# Mutating a nanobody against UPF0102 protein BN1012_Phect1606

The target was UPF0102 protein BN1012_Phect1606 from Pseudomonadota.

Target sequence: MSNKRQAAETRGRRAESLAAWLLRFKGYRIIAARLRTPLGEIDLVAKRGKLIVIVEVKARANVNEAMAAVSVRQQQRLAAAAGWLPSWKPELAECDIRFDVIAMAPGRWPQHIQNAWISN

Starting nanobody, numbered sequentially along the chain: EVQLVESGGGVVQPGRSLRLSCAASGFLLSDSIMHWVRQAPGKGLEWIGNIPSPSNINYNPSLKSLVTISRDDSTNTLYLQMNSLRAEDTAIYYCARLYYNRKGYYRLYWGKGTLVTVSS

Co-folded model of the target and the binder:
Amino acid sequence: MSNKRQAAETRGRRAESLAAWLLRFKGYRIIAARLRTPLGEIDLVAKRGKLIVIVEVKARANVNEAMAAVSVRQQQRLAAAAGWLPSWKPELAECDIRFDVIAMAPGRWPQHIQNAWISN
Amino acid sequence: EVQLVESGGGVVQPGRSLRLSCAASGFLLSDSIMHWVRQAPGKGLEWIGNIPSPSNINYNPSLKSLVTISRDDSTNTLYLQMNSLRAEDTAIYYCARLYYNRKGYYRLYWGKGTLVTVSS
């Protein structure tokens, strides 16, 4: 394993930790981080009441770049994860679901983009 | 009124194939992301796959070789083809719709399910 890959993994974990902290201050409970699903990994899953938020954390300089970093394929993967959630925790079958992006940039406060893309 | 009605279940011999249908009314399948999910007796829910578009179909990797999801937009019907059925495929099979509601959230809407029994 290269030192570059280990450093990138550490930076990703730090960004996800900061994003989780931001969500907790906003009243969300983090119910999973780096959650493995049949189609891949979800960065964060948060809950507030009957709302489940599937969160992707992107290290980008601004909102437009963070939104562009979530490809159509990744959006479809996250939609599959939404349908899978009740397989993981049955109580989630009747929750509202929102997809969010948290944009992280060095030296700047995180930007939380709620409802980051509209249903296709 | 939105409705999802699964059909095509029943008793089938091991090694045979079976095609399930999910007839949709009150919305267009082309405007939604549809999922198949099953629940074996005494078990939790198992996500089978989804179909965001006819050219983009995602499967649970553990089931990918055994199932095919398709849809017919002219009859507004979703299909699940299952091959080489085994006793462990005995389950209630549900279709589910991931849709964006007027309050700005996604929700899952579940069909009533159809029972498949694979009798050895």

All structures and binding effects described here were computed, and none was measured.

## Design 1: R107Y and L108N

In the binder's CDR3, Arg107 formed a salt bridge with target Asp96 and a hydrogen bond to the Glu94 backbone, while binder Leu108 rested on target Gly83 and Pro86. In the prediction, R107Y with L108N seemed to hurt binding badly. No reliable pose emerged, but losing both a charge pair and a nonpolar contact was a likely cause. The starting nanobody remained the parent sequence.

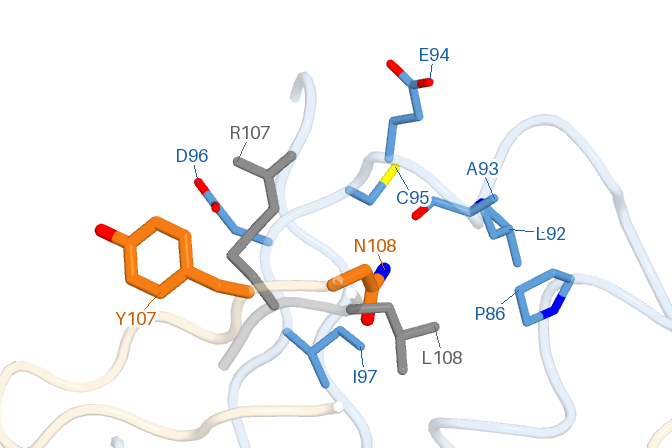
L108N and R107Y laid onto the earlier pose near target Pro86, Glu94 and Asp96, with old side chains gray, new ones orange and target residues blue. Each close-up shows one of several predicted models, with close polar atoms joined by dashes; some don't hold up in repeat predictions, and the text doesn't count them.

## Design 2: G104R and L108W

Gly104 of CDR3 only grazed target Asn115, and binder Leu108 lay against the target helix at Gly83 and Pro86. G104R with L108W was computed to give what was probably a much worse binder. Its placement was uncertain, though either large side chain may have crowded the interface.

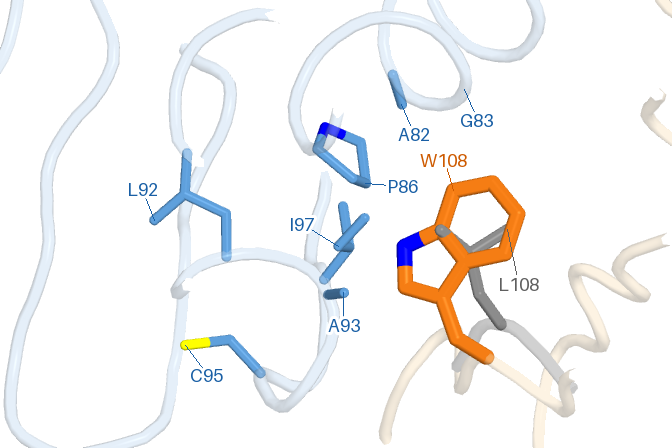
L108W beside target Gly83, Pro86 and Ala93.

## Design 3: L98W, Y105V and Y106N

In CDR3, Leu98 touched target Ala79 and Ala82, and Tyr105 covered target Leu51, Asp96 and Arg98. Binder Tyr106 paired backbones with target Ile97, lay among Ile97, Phe99, Ile118 and Ser119, and hydrogen-bonded to the Ser119 backbone. With L98W, Y105V and Y106N in place, the modelled nanobody plausibly bound far worse. The new contacts could not be assigned, but shrinking both tyrosines probably removed much buried surface.

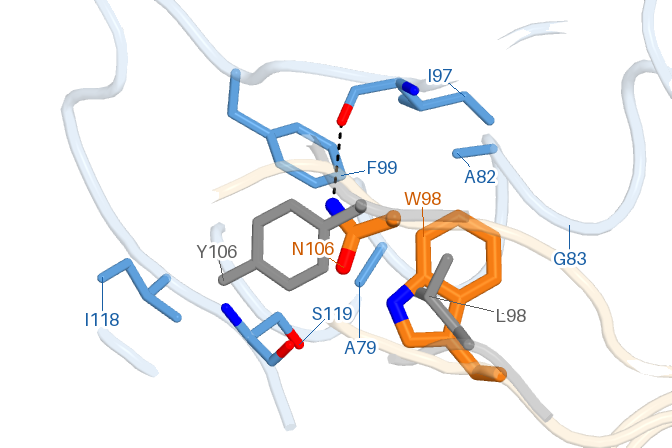
Y106N and L98W near target Ala79, Ile97, Phe99 and Ile118.

## Design 4: N58Y and Y106P

Asn58 of CDR2 touched target Leu39, while binder Tyr106 paired with the target strand at Ile97. Incorporating N58Y and Y106P was predicted to reduce affinity sharply, and no dependable complex resulted. Proline lacks both an aromatic ring and a backbone NH, so it probably suited this strand poorly, although N58Y may also have contributed.

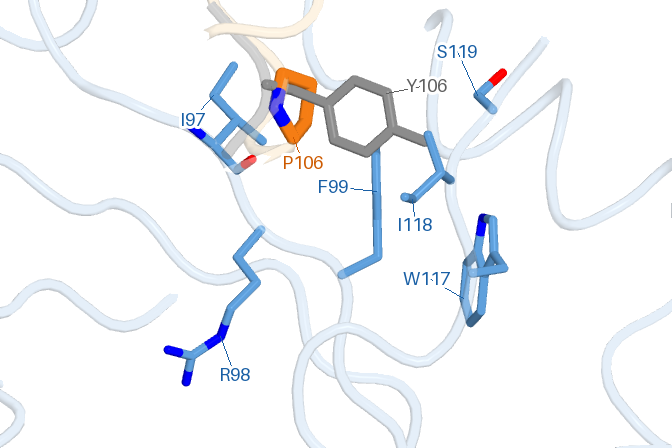
Y106P beside target Ile97, Phe99 and Ile118.

## Design 5: P52F and L98F

Pro52 of CDR2 touched target Gln76, and Leu98 of CDR3 met Ala79 and Ala82 on the same target helix. With P52F and L98F, the predicted hold on the target was tighter, and this became the parent sequence.

Both phenylalanines kept the old contacts, with Phe52 also reaching target Ala79 and Ala80, and Phe98 reaching target Phe99. In the framework, Trp110 gained a hydrogen bond to the backbone of target Ala93, while Leu45 and Trp47 lost some packing. Small alanines leave room on a helix face, which one or both rings probably filled.

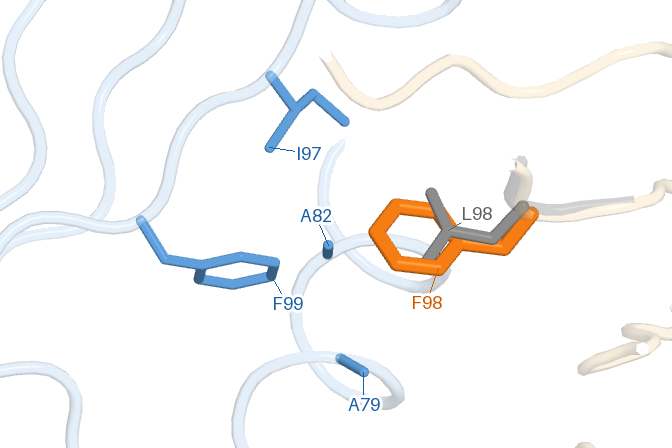
L98F among target Ala79, Ala82, Ile97 and Phe99.

## Design 6: Y100R and Y106R

Tyr100 of CDR3 hydrogen-bonded to target Asn115 and touched Ile118, while binder Tyr106 occupied the target's Ile97, Phe99 and Ile118 patch. As modelled, Y100R with Y106R seemed to hurt binding greatly.

Arg100 kept only the Ile118 contact. Arg106 preserved the backbone pairing and reached target Asn120, but no longer packed against Ile97 or Ile118. Binder Gly104 and Arg107 lost interactions too. Charged side chains probably suited this nonpolar patch poorly, even with the backbone in place.

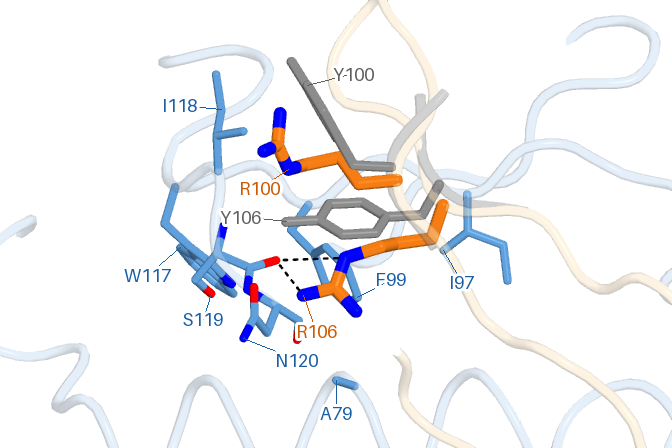
Y106R and Y100R near target Ile97, Phe99, Ile118 and Asn120.

## Design 7: N58D, Y100L and Y105L

Binder Asn58 touched target Leu39, Tyr100 met target Asn115 and Ile118, and Tyr105 lay over target Leu51, Asp96 and Arg98. With N58D, Y100L and Y105L in place, the nanobody plausibly bound better in the prediction, and all three were carried forward.

The new side chains kept the same packing partners, and the hydrogen bond from position 100 to Asn115 disappeared. Leucine apparently sufficed at both CDR3 sites, but the contacts did not explain the gain.

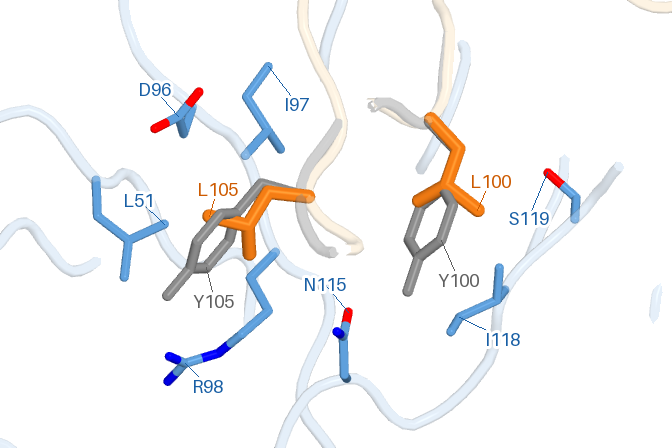
Y105L and Y100L near target Leu51, Asp96, Arg98 and Ile118.

## Design 8: H35S and N50V

His35 of CDR1 sat against target Ala80 and Gly83, and Asn50 of CDR2 just brushed Ala80. Incorporating H35S and N50V was expected to reduce affinity greatly. Val50 met Ala80, but Ser35 had no lasting contact, and the hydrogen bonds from binder Leu45 and Trp110 were lost. Serine was probably too short to support the binder against the helix, though its effect was not isolated.

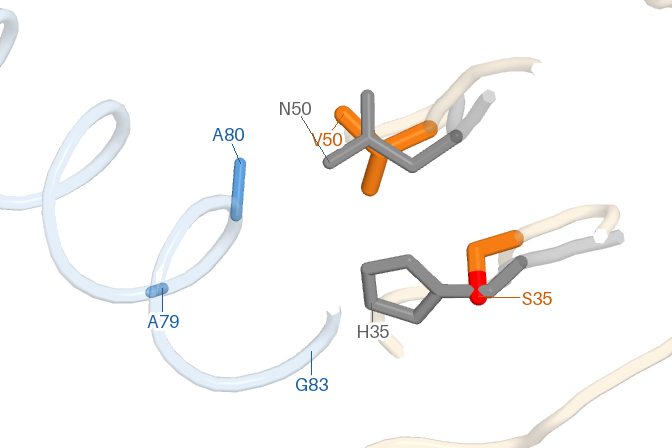
H35S and N50V facing target Ala79, Ala80 and Gly83.

## Design 9: L29I, K103S and L105G

Leu29 of CDR1 had no regular target partner. In CDR3, Lys103 formed a salt bridge with target Asp96, and Leu105 covered target Leu51, Asp96 and Arg98. After L29I, K103S and L105G, the computed hold was far looser, with no trustworthy pose. Removing a charge and replacing a packing side chain with flexible glycine may have unsettled the loop.

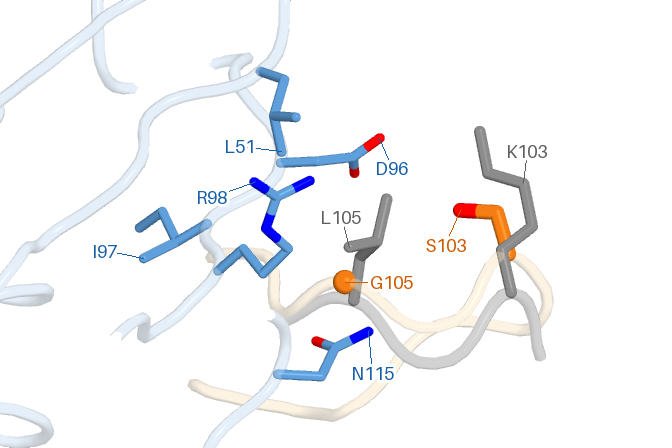
L105G and K103S near target Leu51, Asp96 and Arg98.

## Design 10: S32Y and F52L

Ser32 of CDR1 made no consistent contact, whereas binder Phe52 lay on target Gln76 and Ala80. S32Y with F52L probably made a much worse binder, according to the prediction. The complex was poorly defined, so loss of the ring at 52 and added bulk at 32 both remained possible causes.

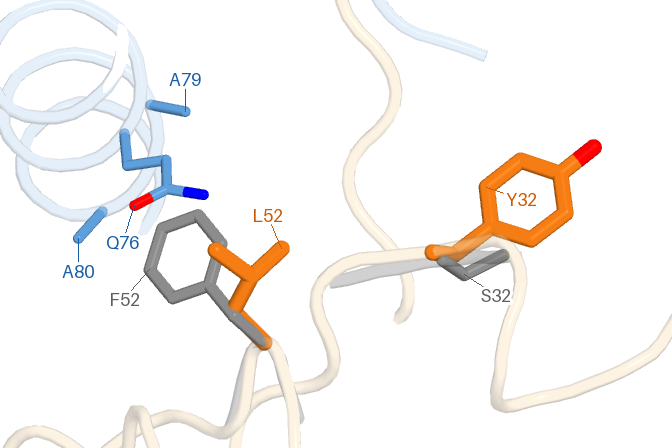
F52L and S32Y laid onto the earlier pose beside target Gln76, Ala79 and Ala80.

## Design 11: N50D and F98M

Binder Asn50 skimmed target Ala80, and binder Phe98 contacted target Ala79, Ala82 and Phe99. With N50D and F98M in place, the modelled nanobody plausibly bound far worse.

Met98 kept the alanines but lost Phe99, and Asp50 pressed against Ala80. Binder Tyr106 also lost its hydrogen bond to target Ser119, and Arg107 its salt bridge to target Glu94. The cost may have come from losing an aromatic contact, from stripping water off a carboxylate beside alanine, or from both.

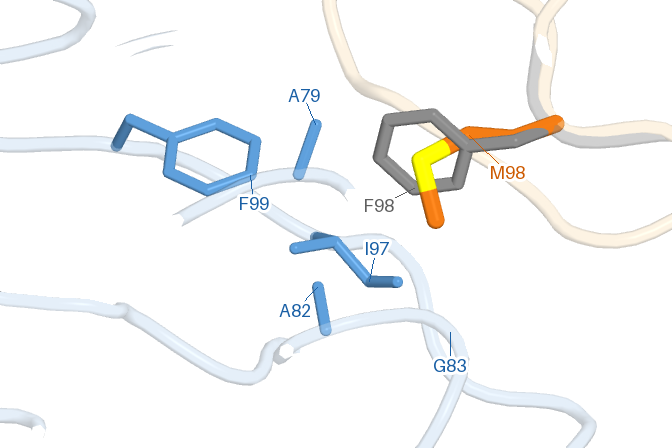
F98M among target Ala79, Ala82 and Phe99.

## Design 12: I33L and P54N

Ile33 of CDR1 scarcely reached target Ala79, and Pro54 of CDR2 had no stable contact. Incorporating I33L and P54N was predicted to boost affinity, and both entered the parent sequence. Leu33 settled against Ala79, while Asn54 lightly touched target Gln76. Leucine branches farther from the backbone than isoleucine and may have fitted the helix better, or removing proline may have relaxed CDR2.

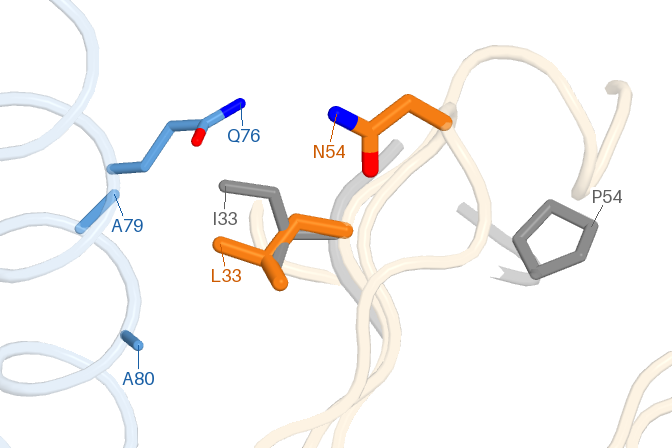
I33L and P54N near target Gln76, Ala79 and Ala80.

## Design 13: D58Q and R107D

Binder Asp58 touched target Leu39, and binder Arg107 formed salt bridges with target Glu94 and Asp96. With D58Q and R107D, the predicted hold was much looser. No convincing pose was found, but an aspartate facing these acidic residues would probably have turned attraction into repulsion.

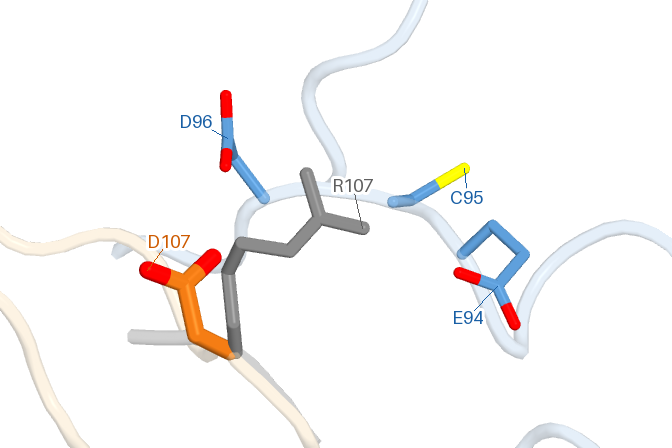
R107D laid onto the earlier pose beside target Glu94, Cys95 and Asp96.

## Design 14: L33Y and F52Q

Binder Leu33 rested on target Ala79, and binder Phe52 on target Gln76 and Ala80. L33Y with F52Q seemed to hurt predicted binding. Tyr33 retained the Ala79 contact, but Gln52 only grazed its partners, suggesting that a flexible polar side chain covered the helix less well than the ring.

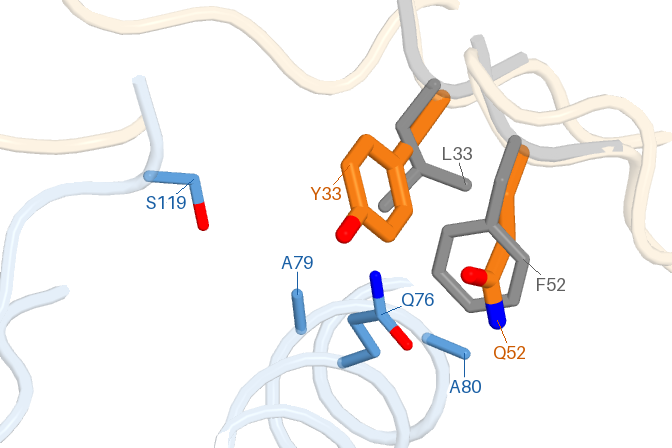
L33Y and F52Q near target Gln76, Ala79 and Ala80.

## Design 15: F52P, N54P and D58N

In CDR2, Phe52 covered target Gln76 and Ala80, Asn54 brushed Gln76, and Asp58 met target Leu39. F52P, N54P and D58N restored the starting residues, and the computed result was probably a far worse binder. Neither proline held a contact, while Asn58 still met Leu39. Lost helix coverage likely outweighed a salt bridge gained between binder Lys103 and target Asp96.

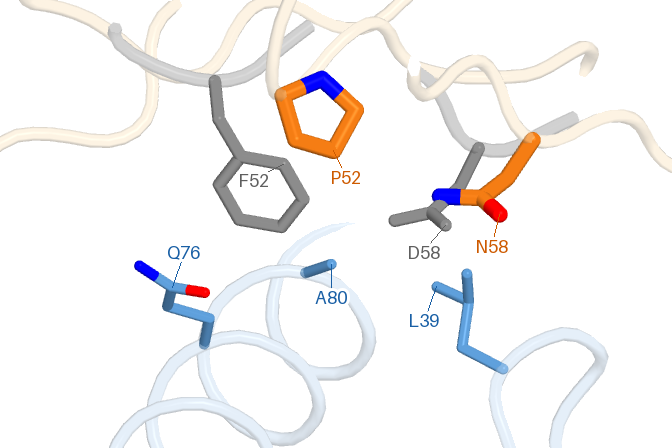
D58N and F52P near target Leu39, Gln76 and Ala80.

## Design 16: F52L and L108G

Binder Phe52 contacted the target helix at Gln76 and Ala80, and binder Leu108 did so at Gly83 and Pro86. With F52L and L108G in place, the nanobody plausibly bound much worse in the prediction. Its position was unresolved, but trimming both side chains probably weakened packing along the helix.

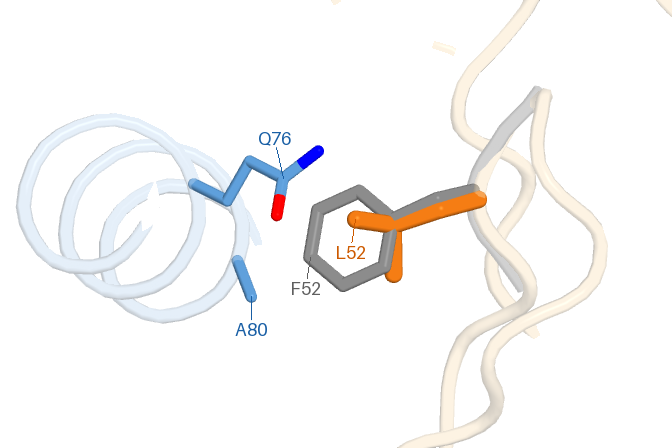
F52L laid onto the earlier pose beside target Gln76 and Ala80.

## Design 17: G104L and R107Y

In CDR3, Gly104 lightly touched target Asn115 and Ile118, and Arg107 paired with target Glu94 and Asp96. Incorporating G104L and R107Y was expected to reduce affinity severely, and no reliable structure emerged. Tyrosine cannot replace arginine's salt bridges, a likely explanation, although this design alone could not separate the mutations.

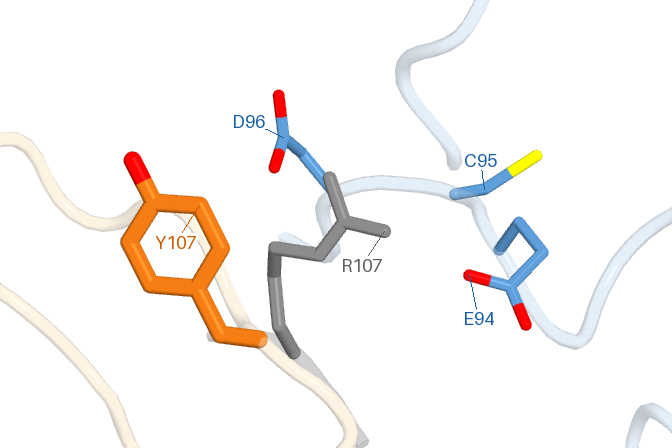
R107Y laid onto the earlier pose near target Glu94, Cys95 and Asp96.

## Design 18: L105F and R107Y

Binder Leu105 lay across target Leu51, Asp96 and Arg98, next to the salt bridges of binder Arg107. After L105F and R107Y, the modelled hold was far looser and the pose uncertain. Position 105 had accommodated an aromatic ring in the starting nanobody, so the missing arginine was the stronger suspect.

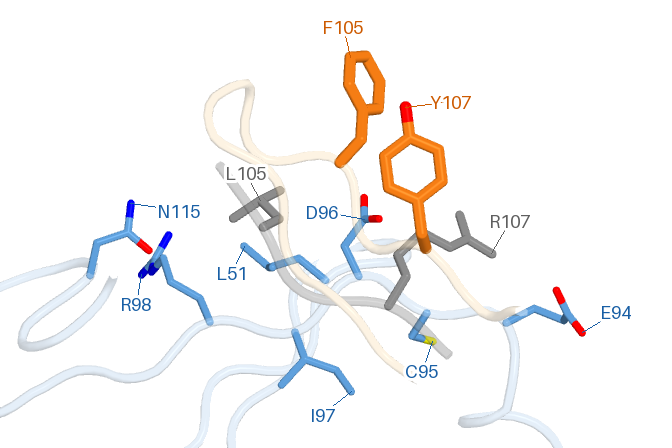
L105F and R107Y laid onto the earlier pose near target Leu51, Glu94, Asp96 and Arg98.

## Design 19: L100V and G104L

Binder Leu100 touched target Ile118, and binder Gly104 skimmed target Asn115 and Ile118. L100V with G104L seemed to matter little for predicted binding, and the parent sequence was retained.

Val100 kept the Ile118 contact, the Leu104 backbone hydrogen-bonded to Asn115, and binder Lys103 gained a salt bridge to target Asp96. Unless opposing effects cancelled, both mutations were tolerated, which pointed toward R107Y as the liability in design 17.

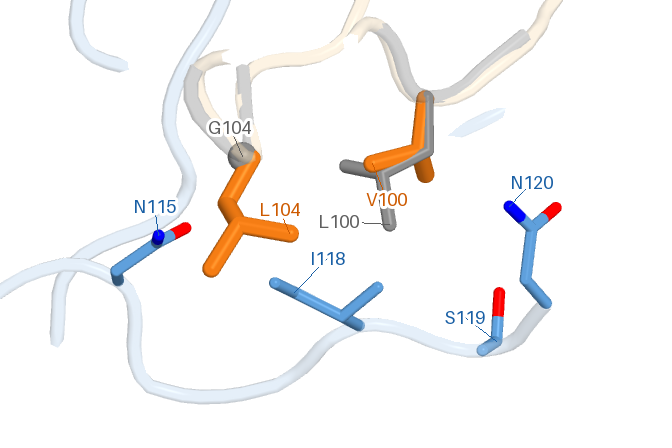
L100V and G104L near target Asn115 and Ile118.

## The final sequence and what the target wants

Design 12 was the best overall and was predicted to bind far better than the start, with a confidently modelled interface. It carried I33L, P52F, P54N, N58D, L98F, Y100L and Y105L.

Final sequence: EVQLVESGGGVVQPGRSLRLSCAASGFLLSDSLMHWVRQAPGKGLEWIGNIFSNSNIDYNPSLKSLVTISRDDSTNTLYLQMNSLRAEDTAIYYCARFYLNRKGLYRLYWGKGTLVTVSS

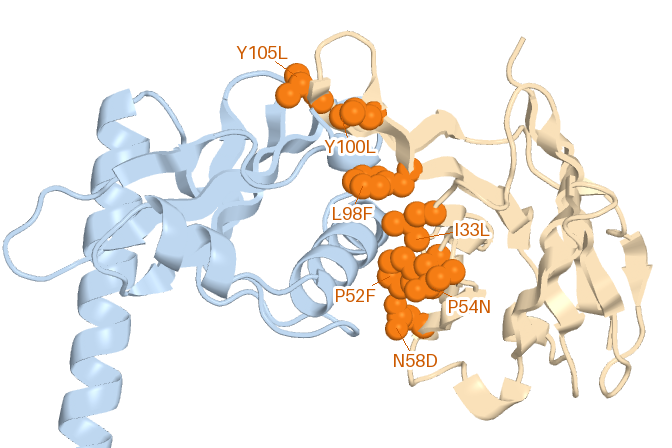
The whole final complex, with the target pale blue, the binder pale orange and side chains that differ from the start as orange spheres.

Because mutations always came in groups, preferences at single positions remained inferences. Along the target's alanine-rich helix, the predictions favored broad, mostly nonpolar coverage: phenylalanine at binder positions 52 and 98, leucine at 33 and 108, and histidine at 35. Framework residues Leu45, Trp47 and Trp110 also carried the interface but were never varied.

Along the target's strands, the predictions favored binder Tyr106 for backbone pairing and nonpolar packing, leucine at 105, and a positive Arg107 facing target Glu94 and Asp96. Binder positions 100 and 104 appeared more forgiving, accepting aliphatic side chains. The predictions disfavored designs that removed the positive charge at 107, put proline, asparagine or arginine at 106, replaced Asn50 or Leu108, cut back 35 or 105 to small residues, or gave up the phenylalanines at 52 and 98.